Interviewer: A binder for this site must cover oily and aromatic side chains on a mostly helical surface while accommodating the charged ones scattered among them. The target is a CopG domain DNA-binding protein from the Asgard group, and the binder is a nanobody.

The target sequence is: MYTIEMKTVTARLSKDMIKKLELLAEEEHIDRSELIRRVLDIGIQQFLLERALKAYRERRVSLWRAASMAEVPLRVMMSAAAEASIPIYYDEEDLESDLAFVKGQSSQ

The starting nanobody is: QLQLVESGGGLVQAGGSMRLSCAASGSIRYSMMGWHRQAPGKQRELVAAIFNGVTVYDDSVKGRFTISRDNTKNTVYLQMNSLKVEDTAVYYCARKSDSPYGKIYWGQGTQVTVSS

Structure prediction before any mutation:
Amino acid sequence: MYTIEMKTVTARLSKDMIKKLELLAEEEHIDRSELIRRVLDIGIQQFLLERALKAYRERRVSLWRAASMAEVPLRVMMSAAAEASIPIYYDEEDLESDLAFVKGQSSQ
Amino acid sequence: QLQLVESGGGLVQAGGSMRLSCAASGSIRYSMMGWHRQAPGKQRELVAAIFNGVTVYDDSVKGRFTISRDNTKNTVYLQMNSLKVEDTAVYYCARKSDSPYGKIYWGQGTQVTVSS
């Protein structure tokens, strides 16, 4: 059972987008609000992944940190990097840095 | 709850060797794995860690200890050579899950006692 508190957010959407949302909601037999939540969840996930991939490609973060930024398991992040033709790079310095990061979270 | 079970500890003479094993109840393929130890009256400290084929070691054990893993058996090993009395401690296996929100999971520990 899903019992999270929800808040209302409003945005203006194009007429074409509203039509598509209404048509998809009808086809899936769900209300418009539920469809919007599903689409936003997919979009937010993709946005985070693209931002993490850019940071990883630019060597600003380790593979482990990129996965954290994207909010995905490491396996998913590795697959995404491979699909983006980004070589997997990980060395001792990365591991030492990631160990320090994990220690900080463990003490919270 | 992922479970980690250490084995292989015991009593050994200084200068001797010992191999510890840590069997996990699930896949460790994408996990950062490590060994920590806690001597009497001291804090638990990192001994060695391994991730993606890369290893790190505490300075006090470099050249003497080797961490390795077998992903098909979901097992992590610690080979300890040239053991010293100061290596006496409870050794704990640790796993950081590949989830961005995951915590560190600890085994029950295995006692290593090095006698002079």

What is the evidence based on?

Designer: All structures and outcomes are computed predictions, with nothing measured experimentally. Numbering runs sequentially along each chain, without an antibody scheme. Each round edits the baseline, the best design so far, beginning with a nanobody that has no reliable pose.

Interviewer: What happens with Met32Ile/Ser99Tyr, in the binding loops CDR1 and CDR3?

Designer: The pair ranks better and becomes the baseline. A pose emerges, with Ile32 against target Trp64 and Leu95, while Tyr99 finds no lasting contact. A branched hydrocarbon plausibly suits those nonpolar neighbours, but neither edit can be credited alone.

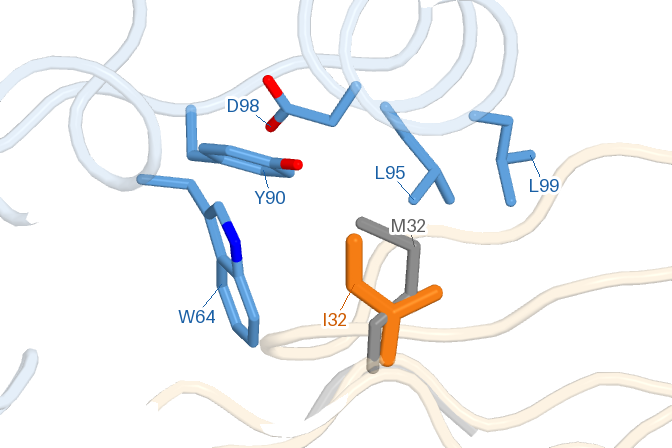
Met32Ile is shown with the old side chain gray, the new one orange, and target residues including Trp64 and Leu95 blue. Dashes in these pictures mark polar contacts in a single prediction; the discussion ignores those that don't recur across predictions.

Interviewer: How about Ala49Met/Lys96Asp, in CDR2 and CDR3?

Designer: This is predicted to be harmful, so the baseline stays. Ala49 rests on target Leu99, while Lys96 lies against target Trp64 and Val102 and hydrogen-bonds to the target's Asp98 backbone. The variant cannot be placed confidently. Crowding by methionine or a negative charge near nonpolar groups could be responsible.

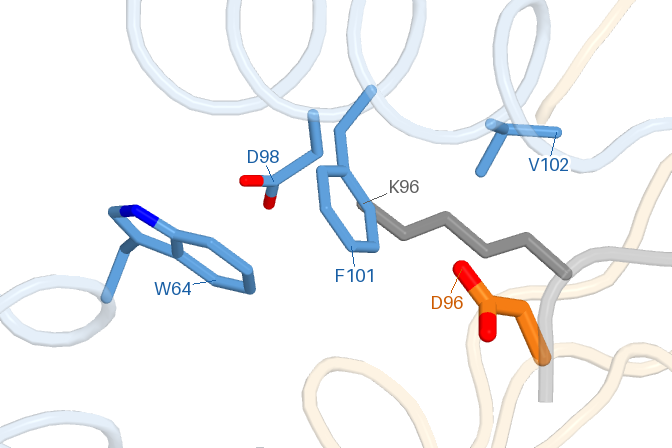
Lys96Asp is shown with target Trp64, Asp98, Phe101 and Val102.

Interviewer: And Ile32Arg/Tyr101Phe?

Designer: It ranks far worse and is dropped. In the baseline, Ile32 touches target Trp64 and Leu95, and CDR3's Tyr101 touches target Trp64, Ser68 and Phe101. Afterwards there is no dependable pose. I suspect the cost of burying arginine's charge, although the edits are not separated.

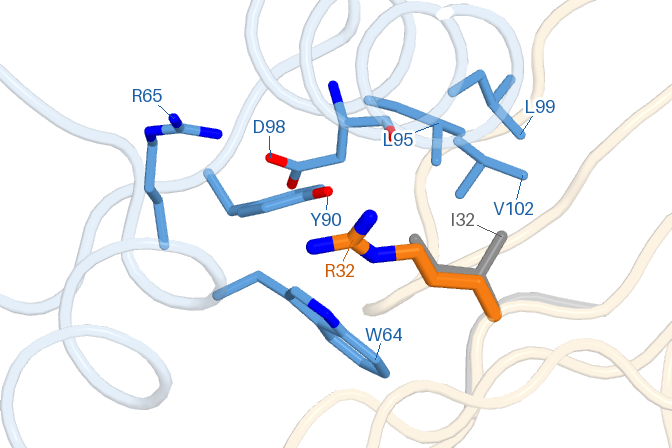
Ile32Arg is laid onto the earlier design's pose, near target Trp64, Leu95 and Leu99.

Interviewer: What does Ser97Asn do in CDR3?

Designer: It is predicted to be harmless, with no gain, and is not kept. Both small polar residues only graze target Trp64. Binder Tyr101 loses its contact with that tryptophan, at no apparent cost.

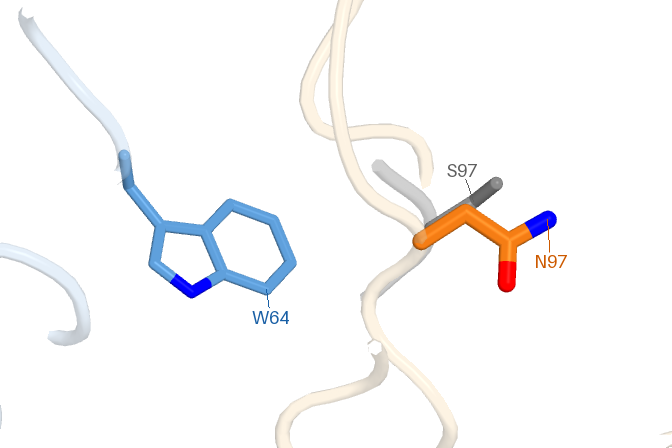
Ser97Asn is shown beside target Trp64.

Interviewer: What about Tyr101Ser?

Designer: The design ranks about the same, and tyrosine stays. Serine keeps none of the ring's contacts with target Trp64, Ser68 and Phe101. Binder Phe51 also leaves target Trp64, and binder Lys96 and Asp98 lose their hydrogen bonds to the target backbone. The contacts don't explain why these losses matter so little.

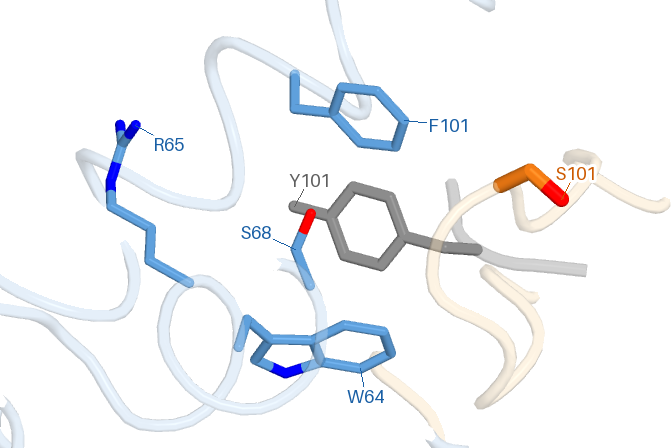
Tyr101Ser appears with target Trp64, Arg65, Ser68 and Phe101.

Interviewer: How does Lys96His fare?

Designer: The modelled interface improves, and this becomes the baseline. Histidine keeps lysine's contact with target Val102 but gives up Trp64 and the backbone hydrogen bond. Elsewhere, binder Tyr99 settles onto target Glu71 and Val72, binder Asp98 loses its bond to the target's Leu74 backbone, and binder Tyr101 leaves target Trp64. The benefit may come from a rearranged loop, or from having a mostly neutral ring beside valine.

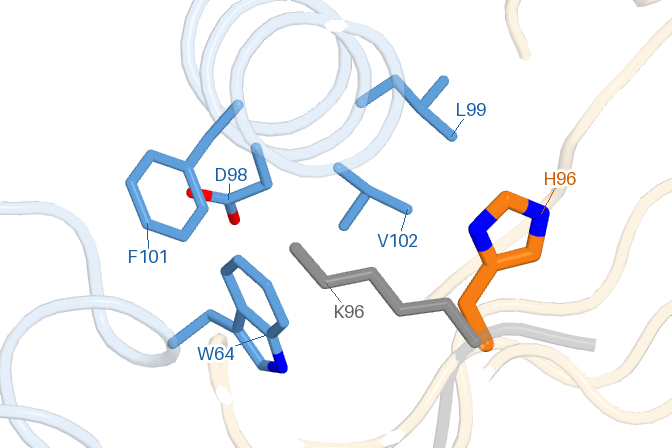
Lys96His is shown among target Trp64, Asp98, Leu99 and Val102.

Interviewer: What comes of Val54Gly/Pro100Arg?

Designer: It is predicted to bind far worse and is discarded. CDR2's Val54 sits against target Tyr90, Asp91, Glu92 and Leu95, and CDR3's Pro100 against target Trp64 and Ser68. With both replaced, no convincing pose remains. Removing valine's side chain and proline's rigid ring could cost packing and loosen both loops.

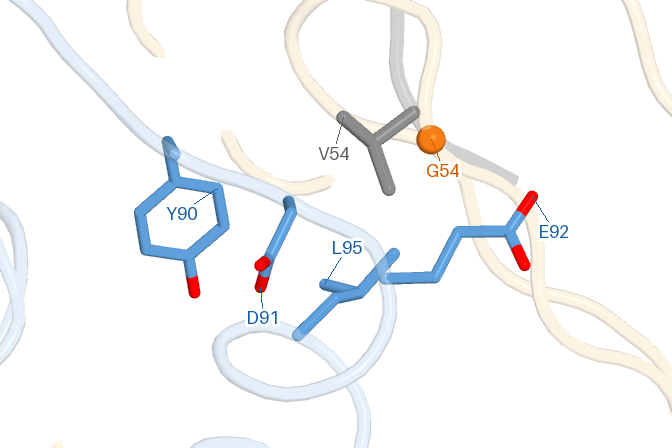
Val54Gly is shown with target Tyr90, Asp91, Glu92 and Leu95.

Interviewer: And Val54Met?

Designer: That is expected to hurt, so valine remains. Methionine still reaches target Tyr90, Asp91 and Glu92 but misses Leu95. A short, branched side chain may fit here more snugly than a long, flexible one.

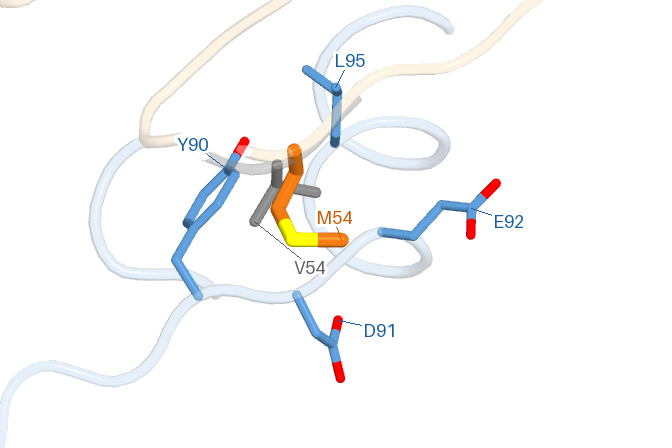
Val54Met appears beside target Tyr90, Asp91, Glu92 and Leu95.

Interviewer: What about Phe51Gln, also in CDR2?

Designer: The modelled interface deteriorates sharply, and the edit is dropped. Phenylalanine lies against target Leu74 and Tyr90, whereas the glutamine variant has no trustworthy pose. A polar amide is probably a poor substitute for a ring against those hydrophobic surfaces.

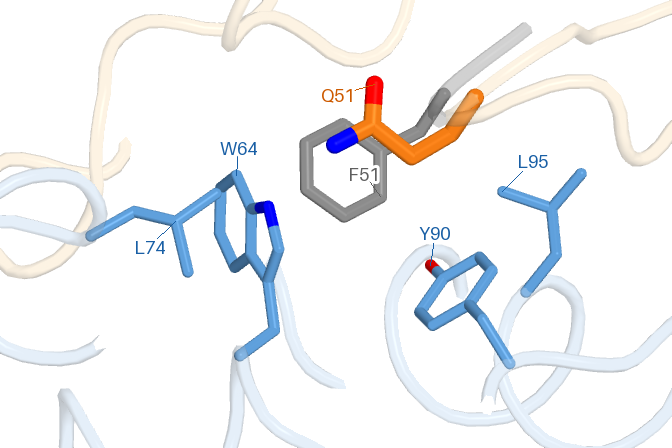
Phe51Gln is shown with target Trp64, Leu74, Tyr90 and Leu95.

Interviewer: How does Ile32Phe compare with the baseline?

Designer: It ranks worse, so isoleucine stays. The ring keeps target Trp64 and reaches target Tyr90 and Asp98, but loses Leu95. Shape seems to matter here as well as hydrophobicity.

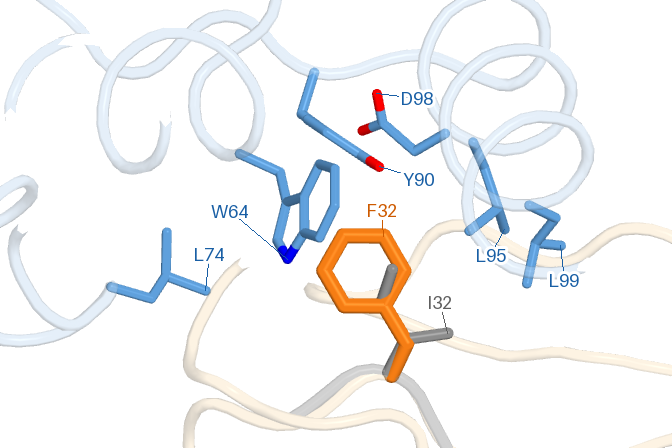
Ile32Phe is shown among target Trp64, Tyr90, Leu95 and Asp98.

Interviewer: What does Pro100Arg do by itself?

Designer: It is predicted to be harmful and is not adopted. Proline's contacts with target Trp64 and Ser68 disappear, and arginine finds no stable partner. The setback is smaller than with Val54Gly included, suggesting that glycine added to that round's damage.

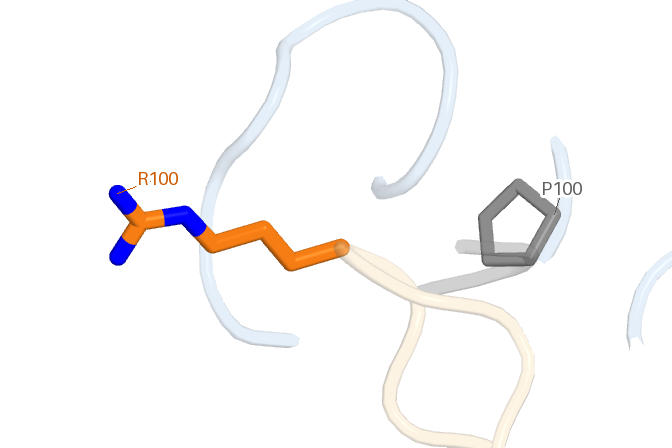
Pro100Arg is shown with the old binder laid onto the new pose and no target residue close enough to draw.

Interviewer: And Tyr101Asn?

Designer: This variant is predicted to bind worse, leaving the baseline unchanged. Tyrosine by now only brushes target Ser68, and asparagine only brushes target Gln105. Such faint contacts don't account for the result, especially as serine is tolerated in an earlier baseline.

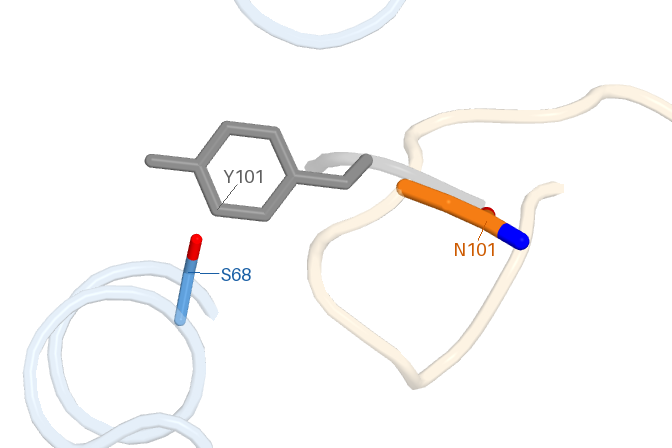
Tyr101Asn appears beside target Ser68.

Interviewer: What happens with Tyr30Asn/Val54Leu?

Designer: Together they are expected to hurt, and neither is kept. CDR1's Tyr30 covers target Leu74, Arg75 and Met78, while asparagine merely skims Trp64 and Leu74. Leu54 retains all of valine's partners. Binder Asp98 and Tyr101 gain contact with target Trp64, and the former regains its backbone hydrogen bond. Losing the tyrosine's broad surface may outweigh those gains, though leucine's bulk could also contribute.

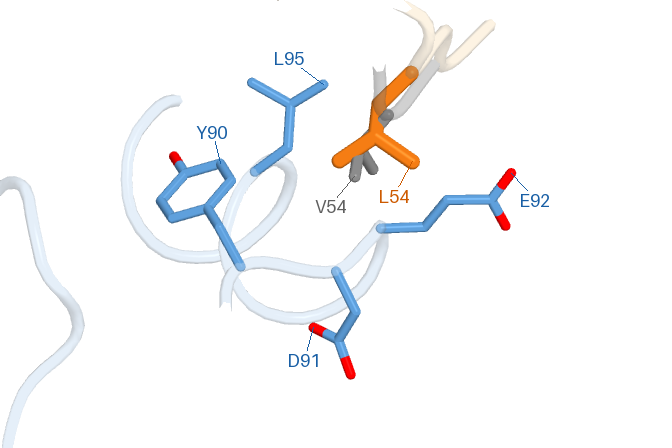
Val54Leu is shown with target Tyr90, Asp91, Glu92 and Leu95.

Interviewer: How about Phe51Arg?

Designer: It ranks far worse, and phenylalanine is retained. In place of a ring seated on target Leu74 and Tyr90, there is no reliable binding arrangement. Taken with glutamine, this suggests that the patch disfavors polar replacements, charged or neutral.

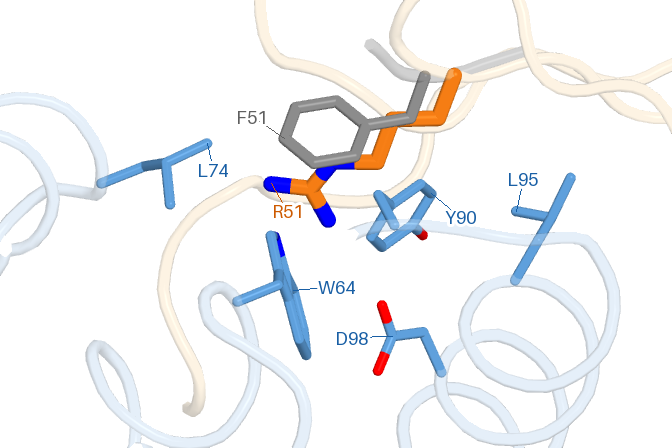
Phe51Arg appears among target Trp64, Leu74, Tyr90 and Leu95.

Interviewer: What does His96Tyr/Tyr101Phe do?

Designer: The pair is predicted to be helpful and becomes the baseline. Tyr96 keeps histidine's contact with target Val102 and adds Leu99. Binder residue 101 goes from grazing target Ser68 to lying against Trp64, Ser68, Val102 and the target's own Phe101. Binder Asp98 also gains target Trp64 and a hydrogen bond to the Leu74 backbone. Fuller coverage of nonpolar surface is a likely reason, but each edit's share is unknown.

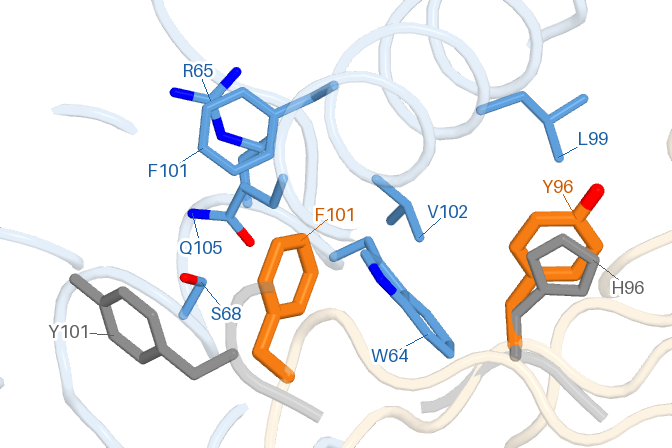
His96Tyr/Tyr101Phe is shown with target Trp64, Ser68, Leu99, Phe101 and Val102.

Interviewer: And Gly102Tyr, in CDR3?

Designer: It is predicted to bind better and is carried forward. Glycine scarcely reaches target Val102 and Gln105. Tyrosine lies against target Trp64, Ser68, Phe101 and Gln105, and its backbone hydrogen-bonds to that of target Ser106. It takes over the Trp64, Ser68 and Phe101 contacts from the neighbouring binder phenylalanine, while binder Ile32 gains target Asp98 and Leu99. A ring may reach this patch more comfortably from position 102.

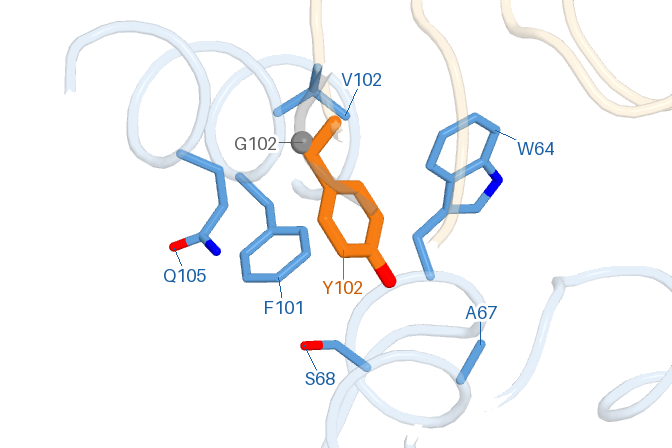
Gly102Tyr is shown among target Trp64, Ser68, Phe101 and Gln105.

Interviewer: Which design is best overall?

Designer: The one carrying Met32Ile/Lys96Tyr/Ser99Tyr/Tyr101Phe/Gly102Tyr. It ranks far better than the start, although confidence in its predicted interface is only moderate.

Its sequence is: QLQLVESGGGLVQAGGSMRLSCAASGSIRYSIMGWHRQAPGKQRELVAAIFNGVTVYDDSVKGRFTISRDNTKNTVYLQMNSLKVEDTAVYYCARYSDYPFYKIYWGQGTQVTVSS

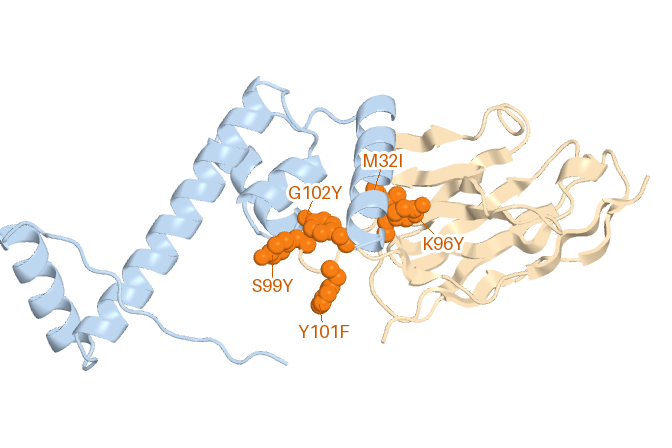
The whole final complex is shown with the target pale blue, the binder pale orange, and side chains that differ from the start as orange spheres.

Interviewer: What does this target want from a binder?

Designer: The predictions favor well-fitted nonpolar coverage of target Trp64, Leu74, Tyr90 and the helix face bearing Leu95, Leu99 and Val102. On the binder, that means compact, branched residues at 32 and 54, where isoleucine and valine both reach target Leu95, and a hydrophobic ring at 51. Tyr30 also appears worth keeping against target Leu74, Arg75 and Met78, though that evidence comes from a paired edit.

In CDR3, they favor aromatics: Tyr96 against target Leu99 and Val102, introduced together with binder Phe101, and Tyr102 across target Trp64, Ser68 and Phe101. Binder Tyr99 covers the target loop from Glu71 to Pro73, and binder Asp98 supplies a hydrogen bond to the target's Leu74 backbone, though neither contribution is isolated.

They disfavor glutamine or arginine at binder position 51, phenylalanine at 32, methionine at 54, arginine replacing Pro100, and asparagine at 101. With less certainty, because those edits come in pairs, they also argue against arginine at 32, glycine at 54 and aspartate at 96.